# Interface edits to a minibinder against an LpdD-like protein

The binder covers a surface formed by the target's N-terminal strands, the hydrophobic loop between them and one face of a helix near the C-terminus. The target is an LpdD-like chaperone-like domain-containing protein from Bacillota, and the binder is a helical minibinder of 72 residues. All structures and effects on binding are computed estimates, not measurements.

Target sequence: MKFHRVLLFTSIQMDITPVGDDLHVLLTCGGENRLGCTAFSTPVTDTDPVECETSVITDVDNPEDLFCPYIAESLCKKTGQRVLCTGGIFVENPDEHQIDKLYENVDEMIMDWVHFLD

Starting binder sequence: NMSPRQEKNMPLLKKYLKKIVKYLMKKHGKSKKEAEKIAKKIEKNVDLDMEPKSEETLMELLKEVADSEAEQ

Here is the predicted structure of the unmutated complex.
Amino acid sequence: MKFHRVLLFTSIQMDITPVGDDLHVLLTCGGENRLGCTAFSTPVTDTDPVECETSVITDVDNPEDLFCPYIAESLCKKTGQRVLCTGGIFVENPDEHQIDKLYENVDEMIMDWVHFLD
Amino acid sequence: NMSPRQEKNMPLLKKYLKKIVKYLMKKHGKSKKEAEKIAKKIEKNVDLDMEPKSEETLMELLKEVADSEAEQ
């Protein structure tokens, strides 16, 4: 299932695909289709809320891009599923407002997925 | 309750969404009704509380989303 947001200076796409009981997420930005960061979140407790552990392989060329770890951990905590997120946000020198809005729009797409499941 | 930035950007978005309807009809063979439905979905997913980089960039971003929606 694909989610899109347009932020007027860029766009972001989150493609969420069930893999059995697990989730795969591809994060792309501005029509740029490449890999970057990789993050894998696994639930480590059987509690509500679930606690999760997240492993990260940073993008060597863009090490400040931590959107995939954020998405993977957020979905893992909200669904109790293992989550693999790959891709990235490739905006050059974003200002504080742009960063805040990027996270806000990512959160909205995460919540759209969660509410789509019911 | 739109902010001043949102109020400034809404007419700009509306202008370019009319162009997106024509784009969807021409490139993807959508009927006018289908193209307008896609444009409404795109409008709902635009964050107007931002500064556009340029009008050309905005049109390019909207075309990318329109192509993706039309191919689903």
């Amino acid at each position: 299932m694909k989610f899109h947001r347009v932020l007027l200076f860029t766009s972001i796409q989150m493609d969420i695909t069930p893999v059995g009981d697990d989730l795969h997420v591809l994060l792309t930005c501005g029509g740029e289709n490449r890999l970057g960061c990789t993050a894998f979140s696994t639930p480590v407790t059987d509690t509500d809320p679930v606690e999760c552990e997240t492993s990260v392989i940073t993008d060597v060329d863009n090490p400040e891009d931590l959107f995939c770890p954020y998405i993977a951990e957020s979905l893992c905590k909200k669904t109790g599923q293992r989550v693999l997120c790959t891709g990235g946000i490739f905006v050059e020198n974003p200002d504080e407002h742009q960063i805040d809005k990027l996270y806000e729009n990512v959160d909205e797409m995460i919540m759209d997925w969660v509410h789509f499941l019911d | 309750n739109m902010s001043p930035r949102q109020e400034k950007n809404m007419p700009l978005l509306k202008k370019y969404l009319k162009k997106i309807v024509k784009y969807l009809m021409k490139k993807h063979g959508k009927s006018k009704k289908e193209a307008e439905k896609i444009a409404k979905k795109i409008e709902k997913n635009v964050d107007l509380d931002m500064e556009p980089k340029s009008e050309e960039t905005l049109m390019e971003l909207l075309k990318e989303v329109a192509d993706s929606e039309a191919e689903q």

The loop after the binder's second helix makes backbone hydrogen bonds with target Val6 and Leu8 and reaches across to target His97, Lys101 and Asn105. The binder's third helix lies over the strands. Each candidate is made from, and compared with, the template, meaning the best design so far.

## E51D

Binder Glu51, in the interface loop, only grazes target Leu8 and Phe9. Shortening it to aspartate is predicted to destabilize the complex severely, and the starting design remains the template. The candidate has no reliable placement on the target, a result that the sparse contacts of Glu51 do not explain.

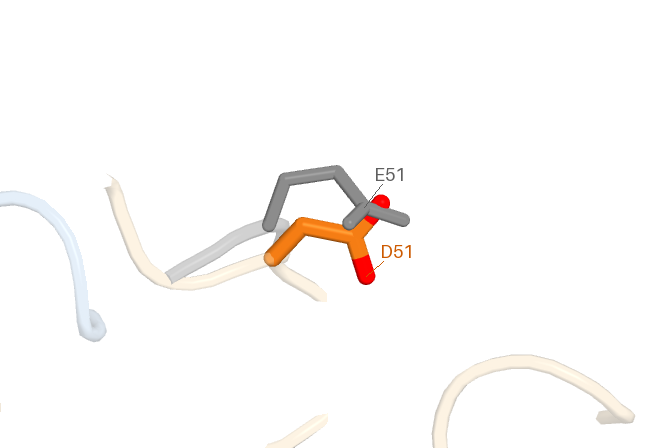
E51D, with the old side chain gray and the new one orange; target residues, blue in close-ups, are too distant to be drawn here. Dashes in these pictures mark polar contacts in a single prediction; the text counts only contacts that most of the models share.

## H28Y, M50S, L58A and L61Q

Binder Met50 rests on target Leu7, Leu8, Phe9, His97, Gln98 and Lys101. In the third helix, Leu61 covers target Val6, Leu8, Thr10 and Ser11, and Leu58 makes marginal contact. His28, in the binder's first helix, has no steady partner.

Predicted binding is greatly reduced, and the edits are discarded. No dependable complex emerges, plausibly because much nonpolar surface is removed at once.

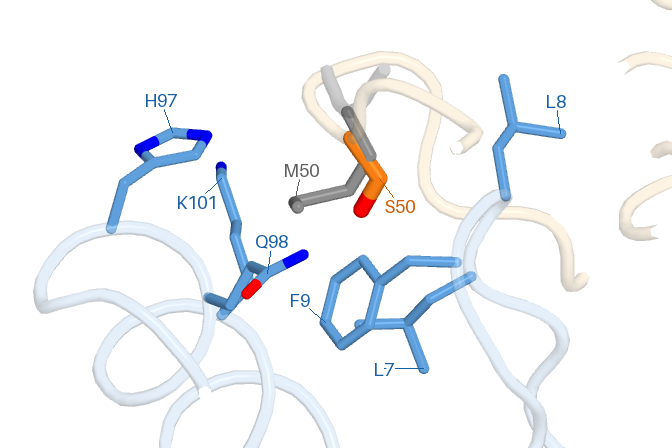
M50S beside target Leu7, Leu8, Phe9, His97, Gln98 and Lys101.

## N9D

Asn9, in the binder's first helix, lies against target Leu8. The aspartate candidate comes out far behind in the prediction and is dropped. Its position is uncertain, but since the edit preserves shape, the likely cost is a charge beside a hydrophobic side chain.

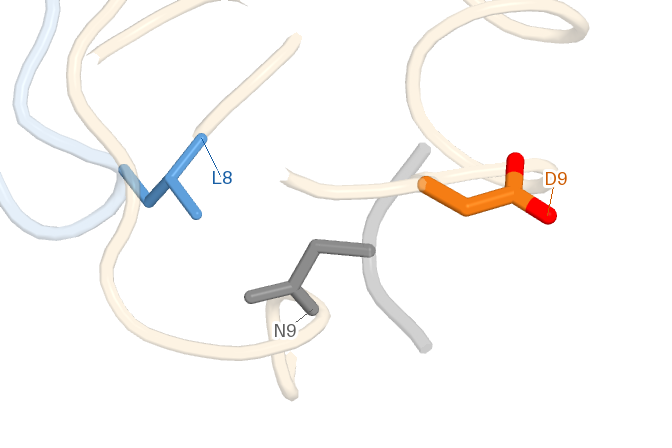
N9D, laid onto the template's pose, with target Leu8.

## N45E, V46A, D47Y and K53E

Binder Asn45, ending the second helix, hydrogen-bonds to target Arg5 and Val6, while Val46 touches target Val6 and Leu8. Binder Asp47 bonds to target Val6 and Asn105 and forms a salt bridge with Lys101. Binder Lys53 pairs with the backbone of target Leu8 and touches Phe9.

The set is predicted to impair binding severely and is not kept. No bound arrangement is trustworthy, and losing either the salt bridge or the valine's packing could contribute.

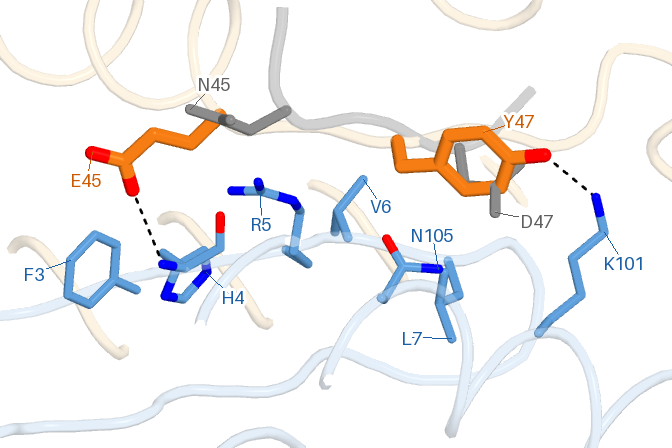
D47Y and N45E near target Arg5, Val6, Leu7, Lys101 and Asn105.

## V46Y and E64P

Binder Val46 sits on target Val6 and Leu8, and Glu64, in the third helix, hydrogen-bonds to the backbone of target Gly31. Predicted binding is sharply reduced, so the template stands. The new contacts cannot be assigned, but tyrosine may crowd the site and proline may distort the helix.

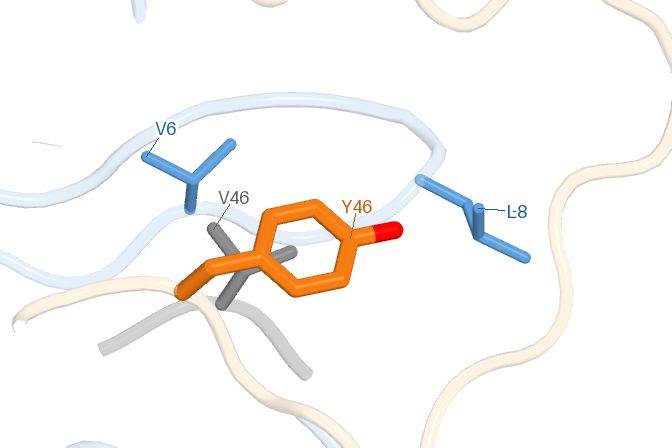
V46Y with target Val6 and Leu8.

## D49Q, P52V, L61I and E64D

In the binder's loop, Asp49 makes a backbone hydrogen bond to target His97 and a salt bridge with Lys101, while Pro52 rests on target Leu8. Binder Leu61 covers the strands, and Glu64 reaches target Gly31.

This candidate falls far behind in the prediction and is set aside. It finds no convincing pose, perhaps because the loop loses both a charge pair and proline's rigidity.

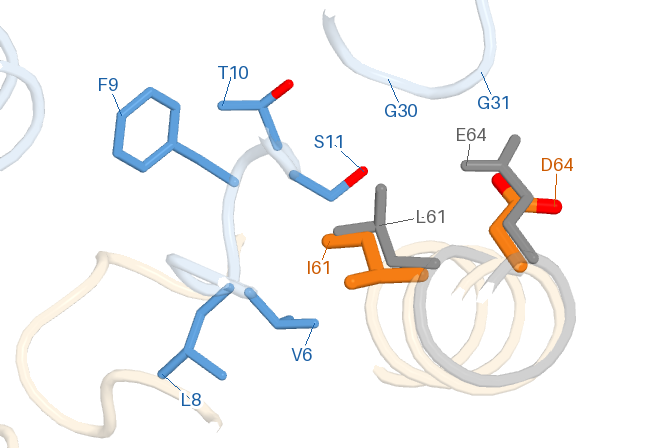
L61I and E64D, laid onto the template's pose, near target Val6, Leu8, Thr10, Ser11 and Gly31.

## L48V, E64I, V65K and E69R

Binder Val65, in the third helix, touches target His4, and Glu64 bonds to target Gly31. Binder Leu48 and Glu69 merely brush target Leu8 and His4, respectively.

Together the edits are predicted to destabilize the complex greatly, and none is retained. The binder cannot be placed reliably. Added positive charge near target His4 and Arg5 is one possible cause.

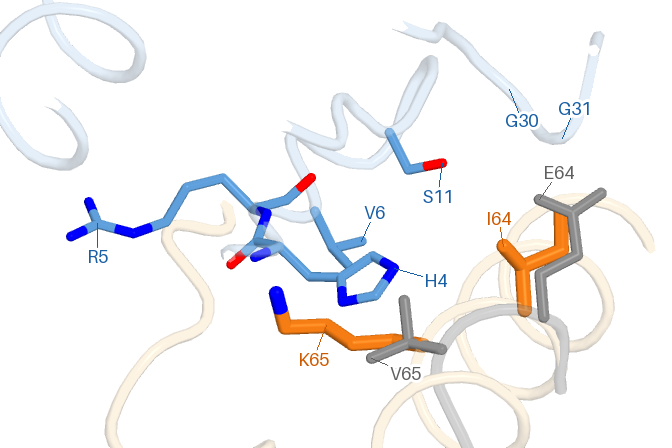
V65K and E64I, laid onto the template's pose, near target His4, Arg5, Val6 and Gly31.

## D49E and E64R

Binder Asp49 pairs with target Lys101, and binder Glu64 bonds to target Gly31. With the former lengthened and the latter reversed in charge, predicted binding is greatly reduced, leaving the template as it was. The pose is unresolved. Glutamate may fit the salt bridge poorly, or arginine may not suit the site by the glycine.

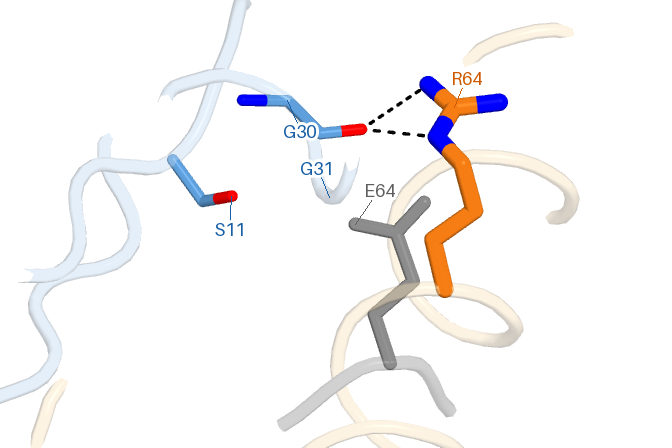
E64R near target Ser11, Gly30 and Gly31.

## N45S, D47Q, P52L and E64S

Binder Asn45 and Asp47 hold the backbone of target Val6, and Asp47 also pairs with target Lys101. Binder Pro52 and Glu64 meet target Leu8 and Gly31, respectively.

The combination is predicted to impair binding heavily and is rejected. No credible pose remains, possibly because the loop becomes more flexible while giving up a salt bridge.

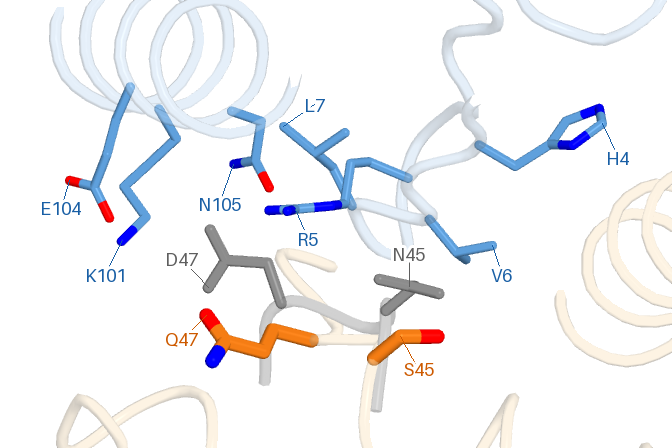
D47Q and N45S, laid onto the template's pose, near target Arg5, Val6, Lys101, Glu104 and Asn105.

## L58F

Binder Leu58 makes only glancing contact with target Val6 and Leu8. Phenylalanine comes out far behind in the prediction, so leucine stays. There is no dependable pose to inspect, but the larger ring may disturb packing within the binder or crowd the interface.

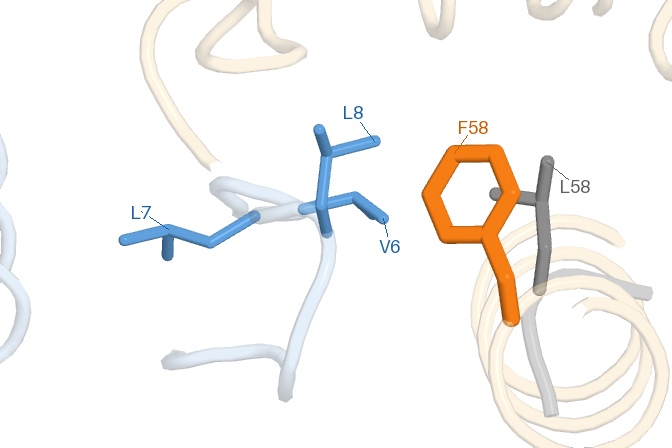
L58F beside target Val6, Leu7 and Leu8.

## D47K and D49Y

Binder Asp47 and Asp49 both form salt bridges with target Lys101. Replacing them is predicted to destabilize the complex severely, and both aspartates are kept. The candidate has no well-defined placement. Probably target Lys101 loses its acidic partners and faces a like charge, a cost that nearby target Glu104 does not offset.

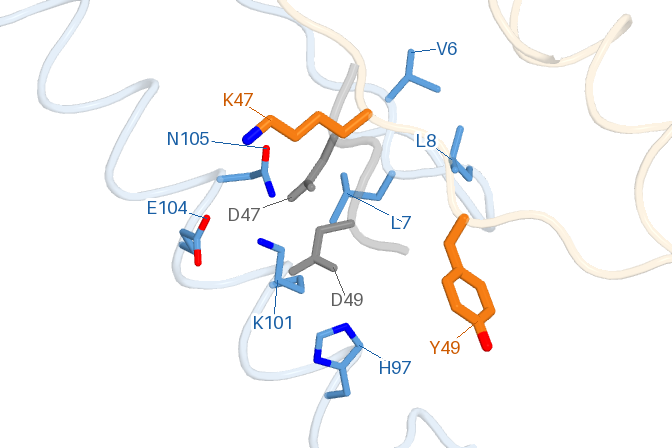
D47K and D49Y, laid onto the template's pose, near target His97, Lys101, Glu104 and Asn105.

## N1S and E64D

Asn1, at the binder's N-terminus, has no lasting target contact, while Glu64 hydrogen-bonds to target Gly31. Predicted binding is improved, and this candidate becomes the template.

Ser1 likewise has no steady partner, and Asp64 only skims target Gly30 and Gly31. The hydrogen bond thus appears dispensable, but the contacts do not explain the gain, and neither edit can be credited alone.

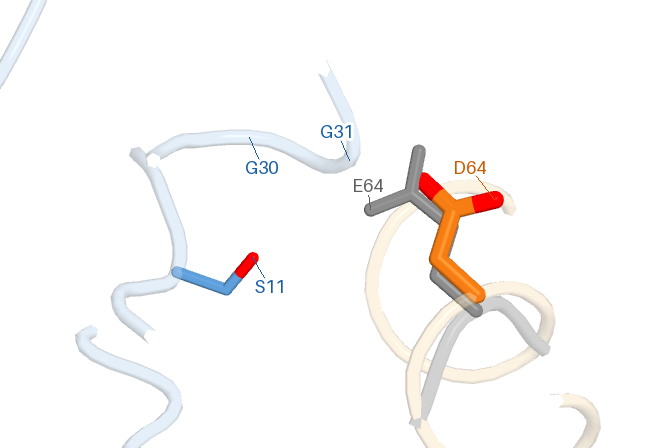
E64D near target Ser11, Gly30 and Gly31.

## V65F

Binder Val65 lies against target His4. Phenylalanine here is predicted to stabilize the complex greatly and is carried forward.

Phe65 contacts the same histidine, while binder Ser68 loses its hydrogen bond to it. An aromatic ring probably covers the flat imidazole better than valine does, outweighing the lost bond.

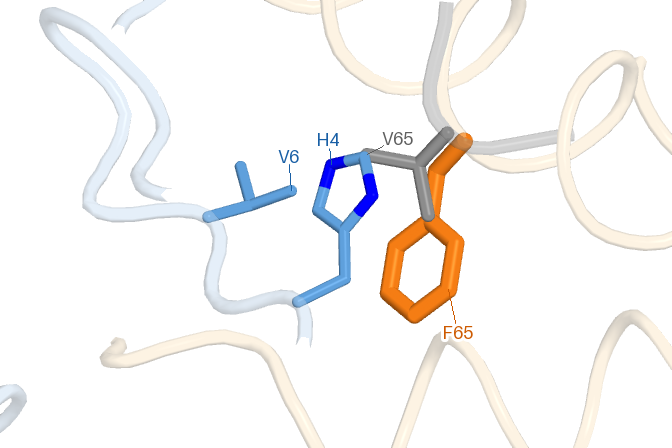
V65F with target His4 and Val6.

## L48R, M50A, L61I and S68Q

Binder Met50 bridges the target's hydrophobic loop and helix, and Leu61 rests on target Val6, Leu8 and Thr10. Binder Leu48 and Ser68 lightly touch target Leu8 and Lys2, respectively. The candidate comes out behind in the prediction and is not adopted.

Arg48 now leans on target Leu8, Ala50 retains only target Phe9, Ile61 shifts to target Phe9 and Thr10, and Gln68 grazes target His4. Binder Asp47 gains a backbone bond to target Leu8, but Asn45 releases target Arg5 and Val6. That shift and the smaller side chain at position 50 may account for the decline.

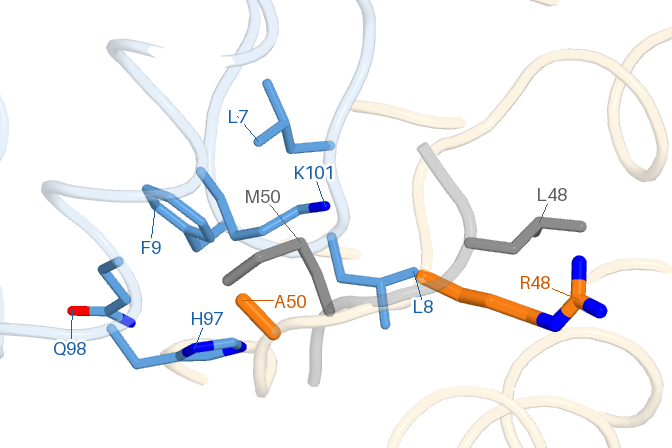
M50A and L48R near target Leu7, Leu8, Phe9, His97 and Lys101.

## M50Q and F65S

Binder Met50 lies between the target's loop and helix, and Phe65 covers target His4. Predicted binding is greatly reduced, and the template is retained.

Gln50 keeps much of the packing and adds a hydrogen bond to the backbone of target Leu8. Ser65 still touches target His4, while binder Leu61 leaves target Val6. Given the result of V65F alone, loss of the ring is the likelier cause.

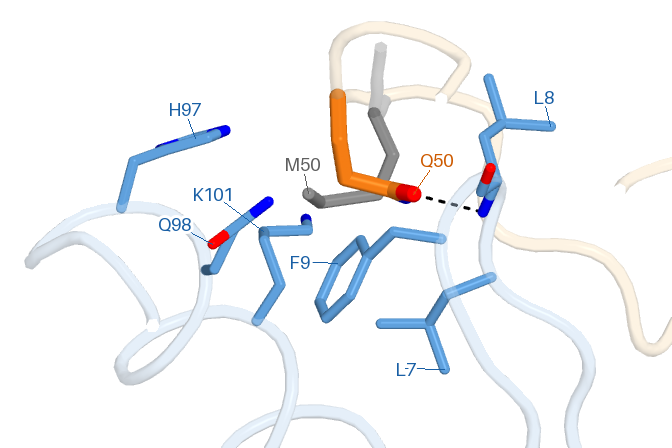
M50Q among target Leu7, Leu8, Phe9, His97, Gln98 and Lys101.

## L48A, M50Q, F65Y and Q72A

Binder Leu48 and the C-terminal Gln72 brush target Leu8 and Lys2, respectively. Binder Met50 spans the target's loop and helix, and Phe65 sits on target His4. These edits are predicted to improve binding, and all four enter the template.

Ala48 settles against target Leu8. Gln50 contacts target Leu7, Phe9, His97 and Lys101 and hydrogen-bonds to the Leu8 backbone. Tyr65 covers target His4 and Val6, and Ala72 has no steady partner. Binder Leu61 leaves target Val6 and Leu8, while Leu58 closes on the latter. The added hydrogen bond and broader aromatic contact may both help, although this candidate cannot separate them.

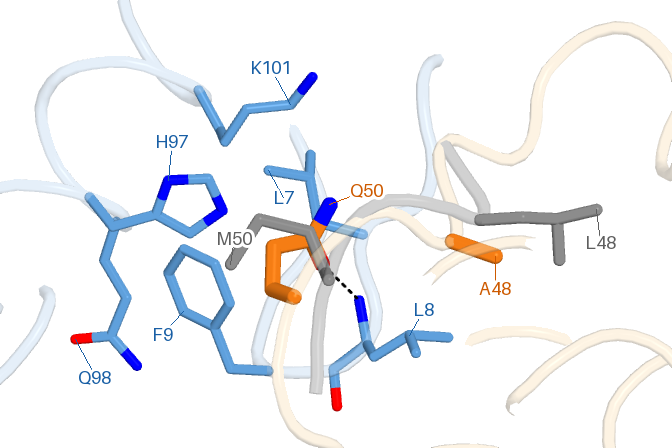
M50Q and L48A near target Leu7, Leu8, Phe9, His97 and Lys101.

## Q50M

Binder Gln50 packs between the target's loop and helix and bonds to the backbone of target Leu8. Restoring methionine is predicted to impair binding, so glutamine stays.

Met50 regains packing against target Leu8 and Gln98 but lacks the hydrogen bond. Binder Ala48 also loses its packing against target Leu8, and binder Lys53 its backbone bond there. In this background, glutamine's amide probably helps align the two loops, which seems to count for more than wider nonpolar contact.

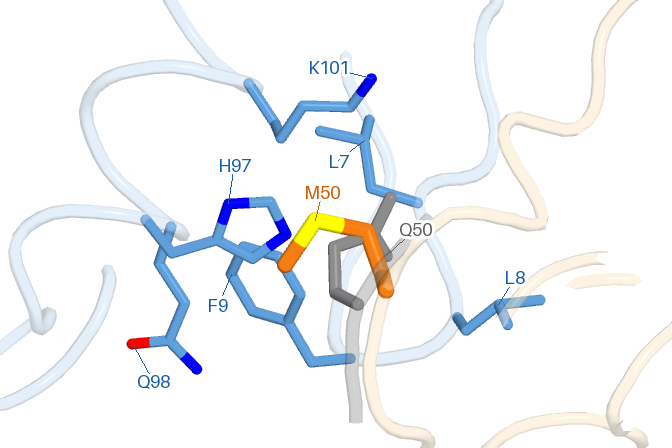
Q50M among target Leu7, Leu8, Phe9, His97, Gln98 and Lys101.

## The design with N1S, L48A, M50Q, E64D, V65Y and Q72A

The best design overall carries these six edits. It comes out far ahead of the starting design in the prediction, with a confidently modelled interface.

Final binder sequence: SMSPRQEKNMPLLKKYLKKIVKYLMKKHGKSKKEAEKIAKKIEKNVDADQEPKSEETLMELLKDYADSEAEA

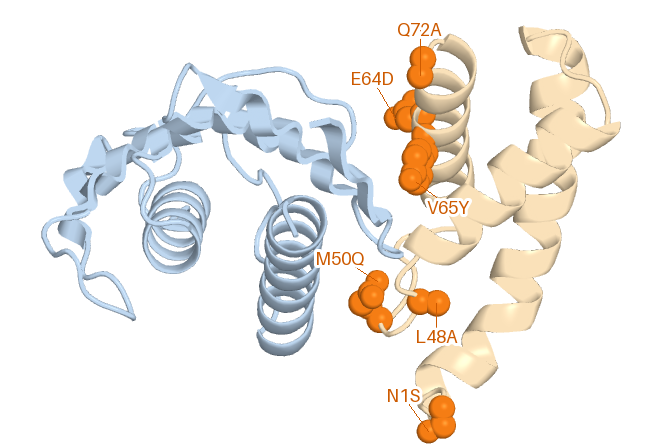
The final complex, with the target pale blue, the binder pale orange and side chains that differ from the start as orange spheres.

The predictions most clearly favor an aromatic side chain at binder position 65, over target His4, and, in the final background, glutamine at 50, bonded to the backbone of target Leu8. They also favor keeping binder Asn45, Asp47 and Lys53 paired with the target's backbone, aspartates at 47 and 49 beside target Lys101, and nonpolar Val46, Pro52 and Leu61 over the target's strands and loop. Support for these retained residues comes only from combined edits.

Single edits argue against aspartate at binder positions 9 and 51 and phenylalanine at 58. Combined edits suggest also avoiding very small side chains at 50 and 65, positive charge facing target Lys101, and proline within the binder's third helix.